# Fitting a helical minibinder to segregation and condensation protein B

How can a small protein cover an oily surface while satisfying the polar groups around it? Our site on segregation and condensation protein B posed that problem, with aliphatic and aromatic side chains lying among serines, glutamates and exposed backbone. All structures and binding effects here came from computation, not measurement.

The target: MKKAVLEGLLFVVGEEGLTFDQIEDVLEIDEEESKNLLYELKHDYEDENRGLRIDFLGNRFKLTTKYEHREYYQKLLENPETNTLSQAALETLAIIAYNEPITRVQIDAMRGVCSTQIIRKLVAKGFIKEVGRSDLPGRPILYETTSEFLDYFGLSTIKDLPDMNSFIEESEKEENEESDLYTSKYKEEVSE

The 63-residue starting binder: MEITEEEKKKKKIIRLEAAGLVIAEFKKKLGDEFTDEDQKELVKLGEDGKVSLRKLLIKAFFI

The predicted pose of the binder on its target:
Amino acid sequence: MKKAVLEGLLFVVGEEGLTFDQIEDVLEIDEEESKNLLYELKHDYEDENRGLRIDFLGNRFKLTTKYEHREYYQKLLENPETNTLSQAALETLAIIAYNEPITRVQIDAMRGVCSTQIIRKLVAKGFIKEVGRSDLPGRPILYETTSEFLDYFGLSTIKDLPDMNSFIEESEKEENEESDLYTSKYKEEVSE
Amino acid sequence: MEITEEEKKKKKIIRLEAAGLVIAEFKKKLGDEFTDEDQKELVKLGEDGKVSLRKLLIKAFFI
């Protein structure tokens, strides 16, 4: 039972991995039992019919893939149809979709970081396109979403984008109620 | 360096709008099997900027 839970914990933390201290604390076990569970789990993954292995690096244990299978993973990562958009890419795409037409400078201002590489990827994937230049100084390029974007997300028009304002307002209410009690104390100590 | 209240608001809005895209995608892919509970979960993950991880996990189960 605890071995199966440890396996699940290693899966959940992903590439970050777990230290001995974290395993001992979460499972409420001592060092010897922790070592035994890890050795048993590592041994289970040595079966060549299993695609994962346990690695110990940087004082952390983590699930990773079998090195000998790396060519299969490379093929998957090179296939654009199977690539998942990163959180940063999804956020950038949302900025464009909800504010189009928009320039890269405006996108960068909203993100707080440079978006050049992400925008290049979104253009290459066909989700956005250049639609002209702004009248602002420097005449920066304007971006919009494409019909391919609409098809992928199941939208008939850009106006069918989900209205997230109600969820934004609801989230602010809940955060304010909980943080008002805590933040009121903090504000009184910090405010001048 | 302190993040201003306005910058925190902007980041939360962006994260929730990213969740909106994923909600639209899953409504298309799952149809009636996409429940209100599924939507609430994606909104909650969106608040934390974690909607891309949940999308990957759901994709793994359905692909």

A script chose the edits and applied them to the reference, the best design so far, initially this one. Edited positions always belong to the binder, and their contact partners to the target.

## Round 1: I14W + I23S

In the first helix, Ile14 lay against Glu91, Ile95 and Met110, while Ile23 grazed Met164. Following these edits, predicted binding was far worse, with no reliable placement. Tryptophan may have overfilled the space, though serine also removed nonpolar surface.

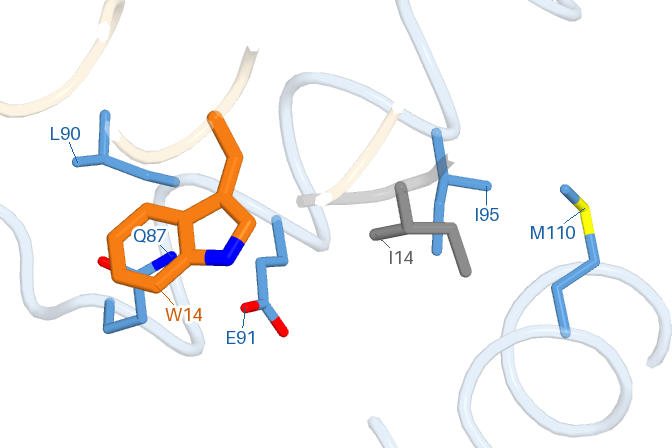
I14W overlaid on the earlier pose near Glu91, Ile95 and Met110, with the old side chain gray, the new orange and target residues blue. In every panel, a dashed line is a polar contact in that particular model; only those that persist from model to model count as bonds in the text.

## Round 2: E17D + E47V

Glu17 rested on Tyr98 and Met164; Glu47, in the second helix, hydrogen-bonded to Ser171. With this variant, the binder was predicted to bind about as before, so the reference stayed. Asp17 kept only Tyr98 and Val47 lost contact, but a shift brought Leu16 against Met164, perhaps compensating.

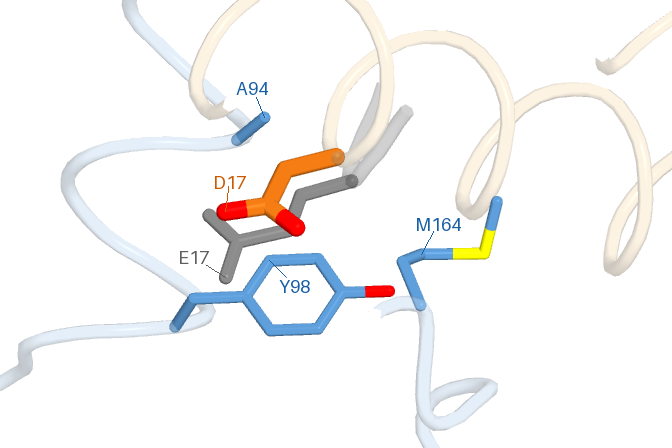
E17D with target Ala94, Tyr98 and Met164.

## Round 3: K12Y + A18W + L21W + E47S

Lys12 hydrogen-bonded to Ser171 and paired with Glu175, and Glu47 shared Ser171. Ala18 faced Leu90 and Glu91, while Leu21 nestled among Leu93, Ala94, Phe149 and Phe153. The edited sequence bound far more loosely in the model, without a credible pose. Two central tryptophans plausibly held the helix away.

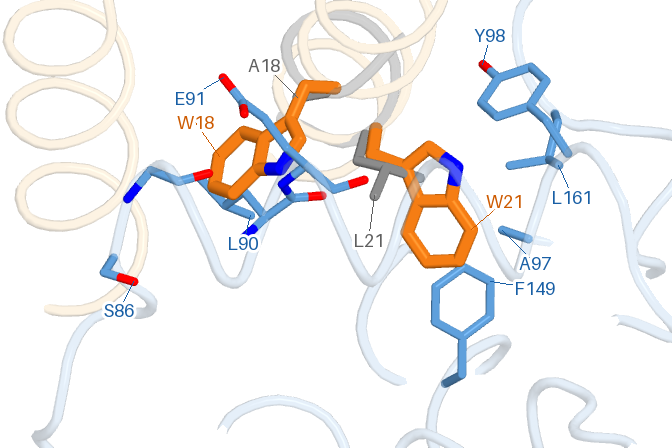
L21W and A18W overlaid on the earlier pose near Leu90, Glu91 and Phe149.

## Round 4: V22I

Val22, on the first helix, only brushed Leu90. Following V22I, the target was predicted to be bound better, and this became the reference. Ile22 sat firmly against Leu90, and Lys12 drew against Ser171. The added carbon probably closed a small hydrophobic gap.

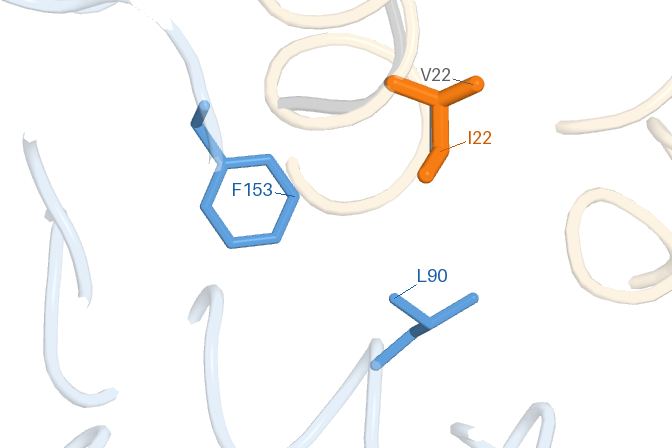
V22I near Leu90 and Phe153, with the old binder overlaid on the new pose.

## Round 5: L16W + G20L + A24L + F62M

Leu16 touched Ile168, Gly20 skimmed Tyr98, Pro162 and Met164, and Ala24 met Leu155 and Pro162. Phe62 had no lasting partner. Once these edits were made, modelled binding was far looser, and no dependable pose emerged. Enlarging three target-facing residues together may have crowded the interface.

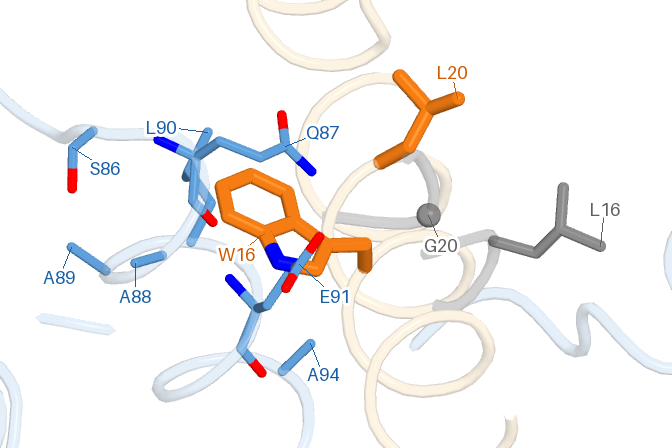
L16W and G20L overlaid on the earlier pose, with target Gln87, Leu90 and Glu91.

## Round 6: R15N + L21K

Arg15 lightly touched Glu91, and Leu21 occupied the hydrophobic patch by Phe149 and Phe153. The sequence containing both edits was predicted to bind far more loosely and could not be placed reliably. Burying lysine's charge was the likelier cost, although neither edit was tested alone.

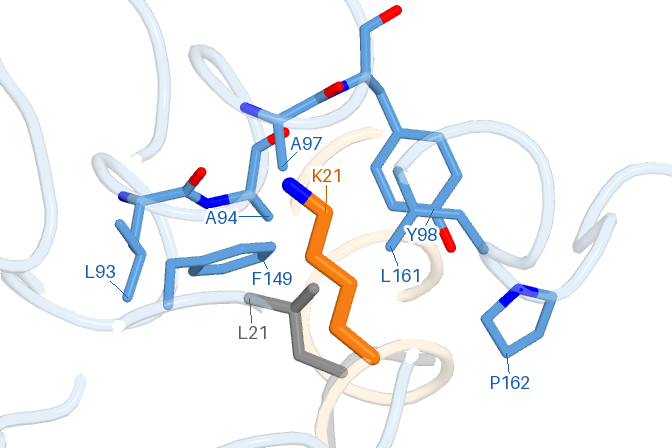
L21K overlaid on the earlier pose near Leu93, Ala94 and Phe149.

## Round 7: E47M

Glu47 hydrogen-bonded to Ser171 but sat near the like-charged Glu174. Following E47M, predicted binding was worse. Met47 still touched Ser171, and a shift brought Leu16 to Met164 while loosening Lys12 from Ser171 and Ser52 from Gln87. The lost hydrogen bond was an incomplete explanation, since the Val47 variant had lost it without penalty.

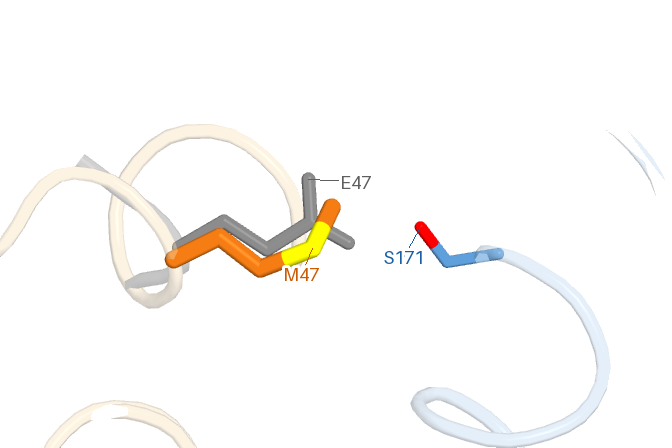
E47M beside Ser171, with the old binder overlaid on the new pose.

## Round 8: I13M

Ile13 leaned on Ile168. With methionine there, the binder was expected to bind more loosely. Met13 additionally reached Met164 and Asn165, and Leu16 gained Met164, but Ala24 left Pro162 and Lys12 eased away from Ser171. The longer side chain may have gained its contacts by displacing the helix.

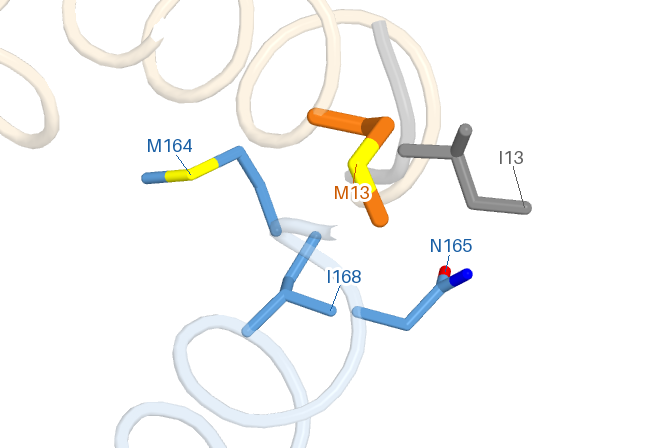
I13M with Met164, Asn165 and Ile168.

## Round 9: K29E

Lys29, on the first helix, had no persistent target contact. The sequence containing K29E bound more loosely in the prediction. Glu29 found no partner either, and the pose moved, giving Lys28 a hydrogen bond to the Tyr152 backbone. These contacts did not explain the loss.

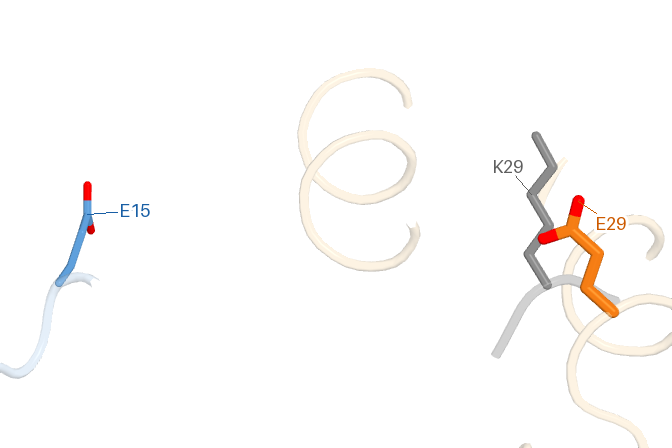
K29E with target Glu15.

## Round 10: L16F + A19I

Leu16 touched Ile168, while Ala19 had no steady partner. Following this pair, predicted binding was better, and it became the reference. Phe16 spread across Met164, Phe167, Ile168 and Ser171, and Ile19 reached Met164. The binder shifted, bringing Lys10 to Ala109 and Met110 and Leu21 to Leu90. Better hydrophobic coverage apparently outweighed the loss of backbone hydrogen bonds from Val51 and Ser52 to Gln87.

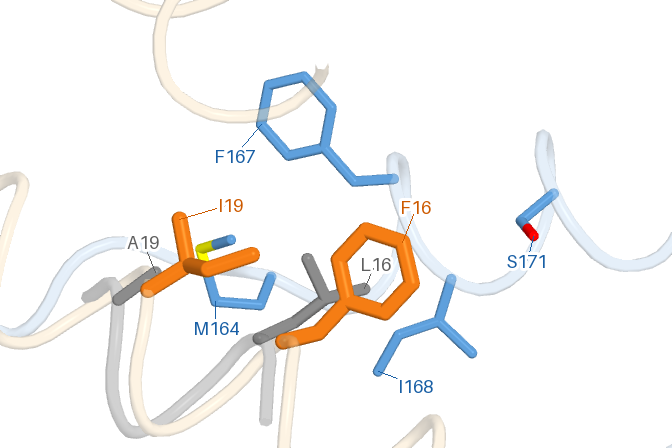
L16F and A19I with Met164, Phe167, Ile168 and Ser171.

## Round 11: K10T + I13F + G20F + A24K

Lys10 hydrogen-bonded to the Ala109 backbone and lay along Met110. Ile13 and Gly20 made glancing contacts, including Ile168 and Pro162 respectively, and Ala24 met Phe153 and Pro162. With these edits, modelled binding was far looser, with no trustworthy pose. Crowding at 20 and 24, or threonine's short reach, could have been responsible.

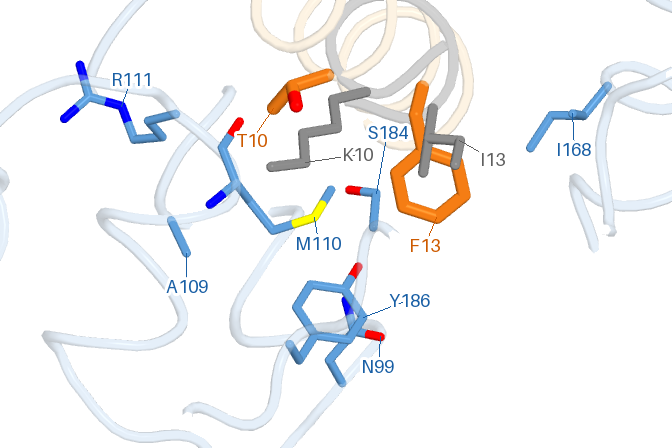
I13F and K10T overlaid on the earlier pose near Ala109, Met110 and Ile168.

## Round 12: K12N + I19T + R54V + K59F

Lys12 held Ser171 and Glu175, and Ile19 touched Met164. In the third helix, Arg54 hydrogen-bonded to Thr84 and the Pro80 backbone, while Lys59 grazed Gln74. This sequence was predicted to bind far more loosely, without a convincing placement. Shortening several contacting side chains together probably cost too much.

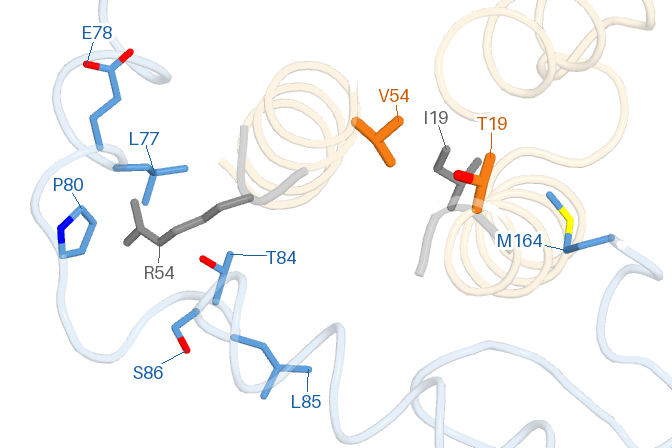
R54V and I19T overlaid on the earlier pose near Pro80, Thr84 and Met164.

## Round 13: I19L + I23W

Ile19 and Ile23 shared Met164, with Ile23 also touching Pro162. Following these edits, computed binding was worse. Leu19 only skimmed Met164, Trp23 kept just Pro162, and the shift separated Phe61 from Thr84 and Phe62 from Leu77. The two isoleucines seemed better shaped for this surface.

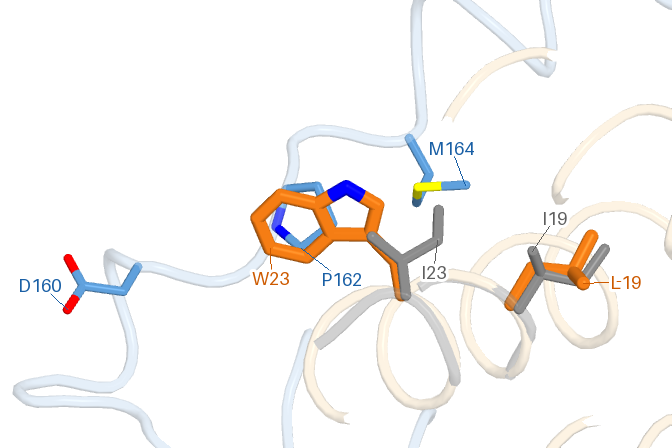
I23W and I19L with Asp160, Pro162 and Met164.

## Round 14: K10F

Lys10 ran along Met110 to hydrogen-bond with the Ala109 backbone. Once phenylalanine replaced it, predicted binding was far looser, and no reliable pose remained. A rigid ring cannot donate that bond, nor could the earlier threonine easily have reached it, suggesting that this position needed a long, flexible donor.

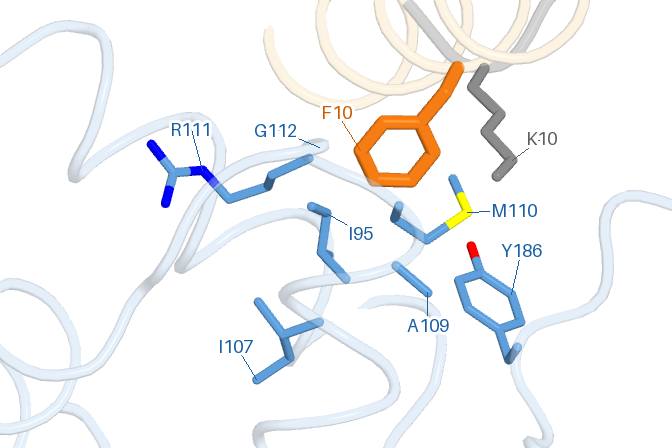
K10F overlaid on the earlier pose near Ala109, Met110 and Arg111.

## Round 15: E6D + E17V + L21F + K55R

Glu6 grazed Tyr182 and Lys55 grazed Glu78. Glu17 rested on Tyr98, and Leu21 filled the central hydrophobic patch. The edited sequence bound far more loosely in the model, its placement uncertain. Every replacement of Leu21 had fared this way, suggesting a snug fit, though other edits always came with it.

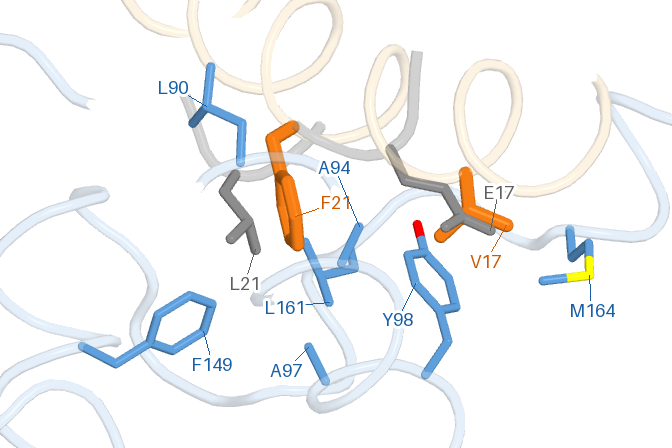
L21F and E17V with Leu90, Ala94, Tyr98 and Phe149.

## Round 16: G49D + I58K

Gly49, in a loop, had no regular partner; Ile58, in the third helix, touched Leu77 and Thr84. Following this pair, the target was predicted to be bound better, giving a new reference. Asp49 stayed out of contact, Lys58 kept only Thr84, and Phe62 left Leu77. The shifted pose let Lys44 form a salt bridge with Glu174, a possible indirect benefit.

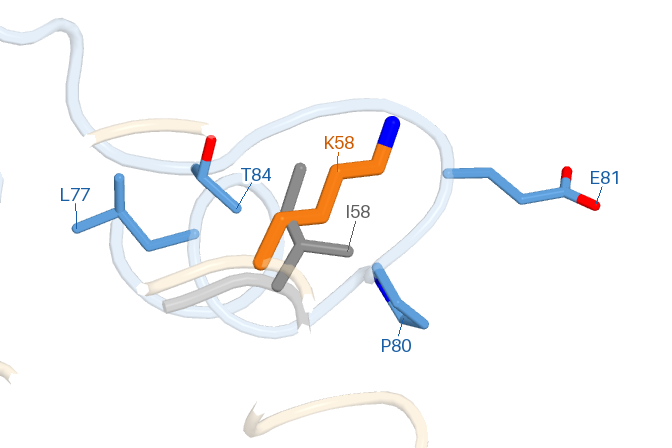
I58K with Leu77, Pro80, Glu81 and Thr84.

## Round 17: K12L + I13M + E17M + R54G

Lys12 held Ser171 and Glu175, Ile13 brushed Met110 and Ile168, Glu17 touched Tyr98, and Arg54 lay along Leu85 and Ser86. With these edits, the binder was predicted to bind far more loosely. Met17 spread widely around Tyr98 and Met13 met Ile168, but Leu12 lost contact, Gly54 kept little, and Ile19 and Ile23 left Met164. Added hydrophobic contact apparently could not offset those losses.

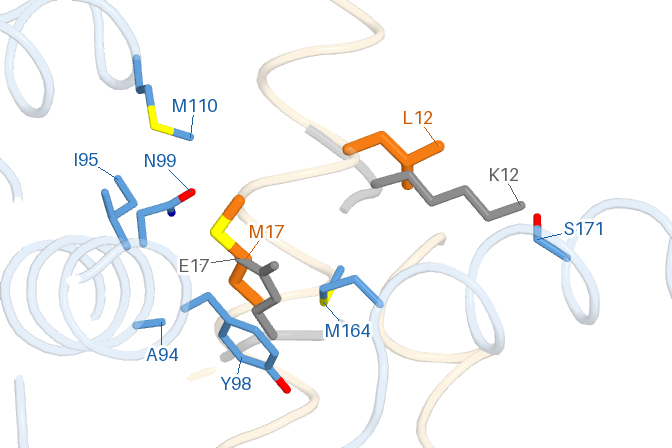
E17M and K12L with Tyr98, Met110, Met164 and Ser171.

## Round 18: K11R + E25M + S52D + R54G

Lys11 had no stable partner, Glu25 skimmed Tyr152 and Phe153, loop residue Ser52 grazed Gln87, and Arg54 lay along Leu85 and Ser86. This sequence bound more tightly in the prediction and became the reference. Met25 settled against both rings, Leu53's backbone hydrogen-bonded to Gln87, and Leu57 reached Leu85, while Arg11, Asp52 and Gly54 touched little or nothing. Methionine probably suited the aromatic surface, and glycine may have allowed a closer approach, but no edit was isolated.

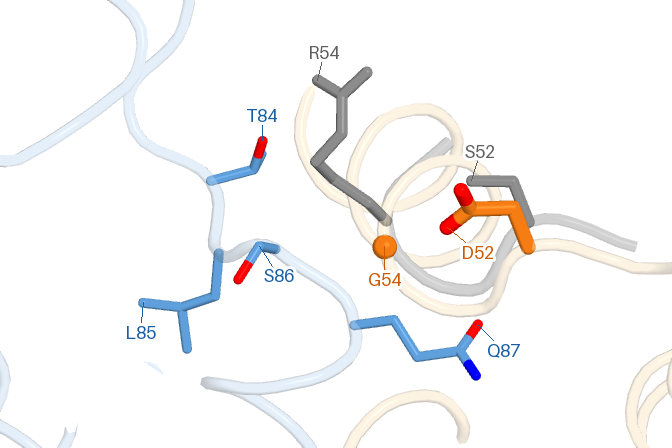
R54G and S52D with Thr84, Leu85, Ser86 and Gln87.

## What this target wants

The best design carried V22I + L16F + A19I + G49D + I58K + K11R + E25M + S52D + R54G. Its predicted binding far exceeded the start's, with a confidently modelled interface.

Its sequence: MEITEEEKKKRKIIRFEAIGLIIAMFKKKLGDEFTDEDQKELVKLGEDDKVDLGKLLKKAFFI

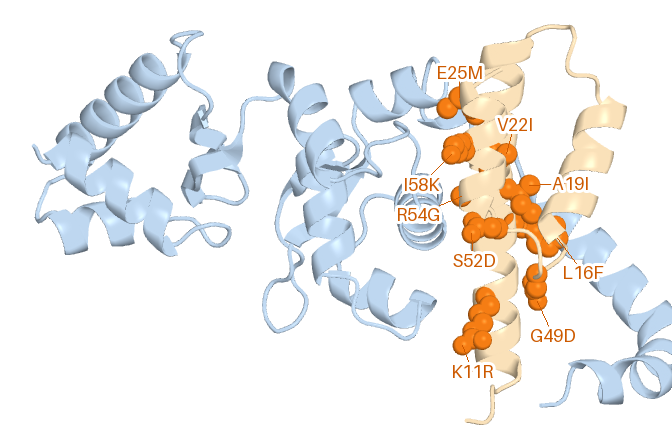
The final complex, with the target pale blue, the binder pale orange and side chains differing from the start as orange spheres.

The predictions favored a closely fitted hydrophobic face on the binder's first helix: Ile14 against Ile95 and Met110, Leu21 in the central patch, Ile22 against Leu90, and Met25 on Tyr152 and Phe153. Phe16, Ile19 and Ile23 covered the stretch from Pro162 to Ser171, while Leu57 and Phe61 added support from the third helix.

At the edges, they favored long polar side chains: Lys10 and Lys28 reaching target backbone, Lys12 pairing with Glu175, and Glu47 meeting Ser171.

They disfavored phenylalanine at 10 and methionine at 13 or 47, each tested alone. Combined edits also argued against tryptophan at 14, bulk at 18, 20 and 24, and rings or charge at 21. Extra size was favored where it filled a gap and left the neighboring anchors in place.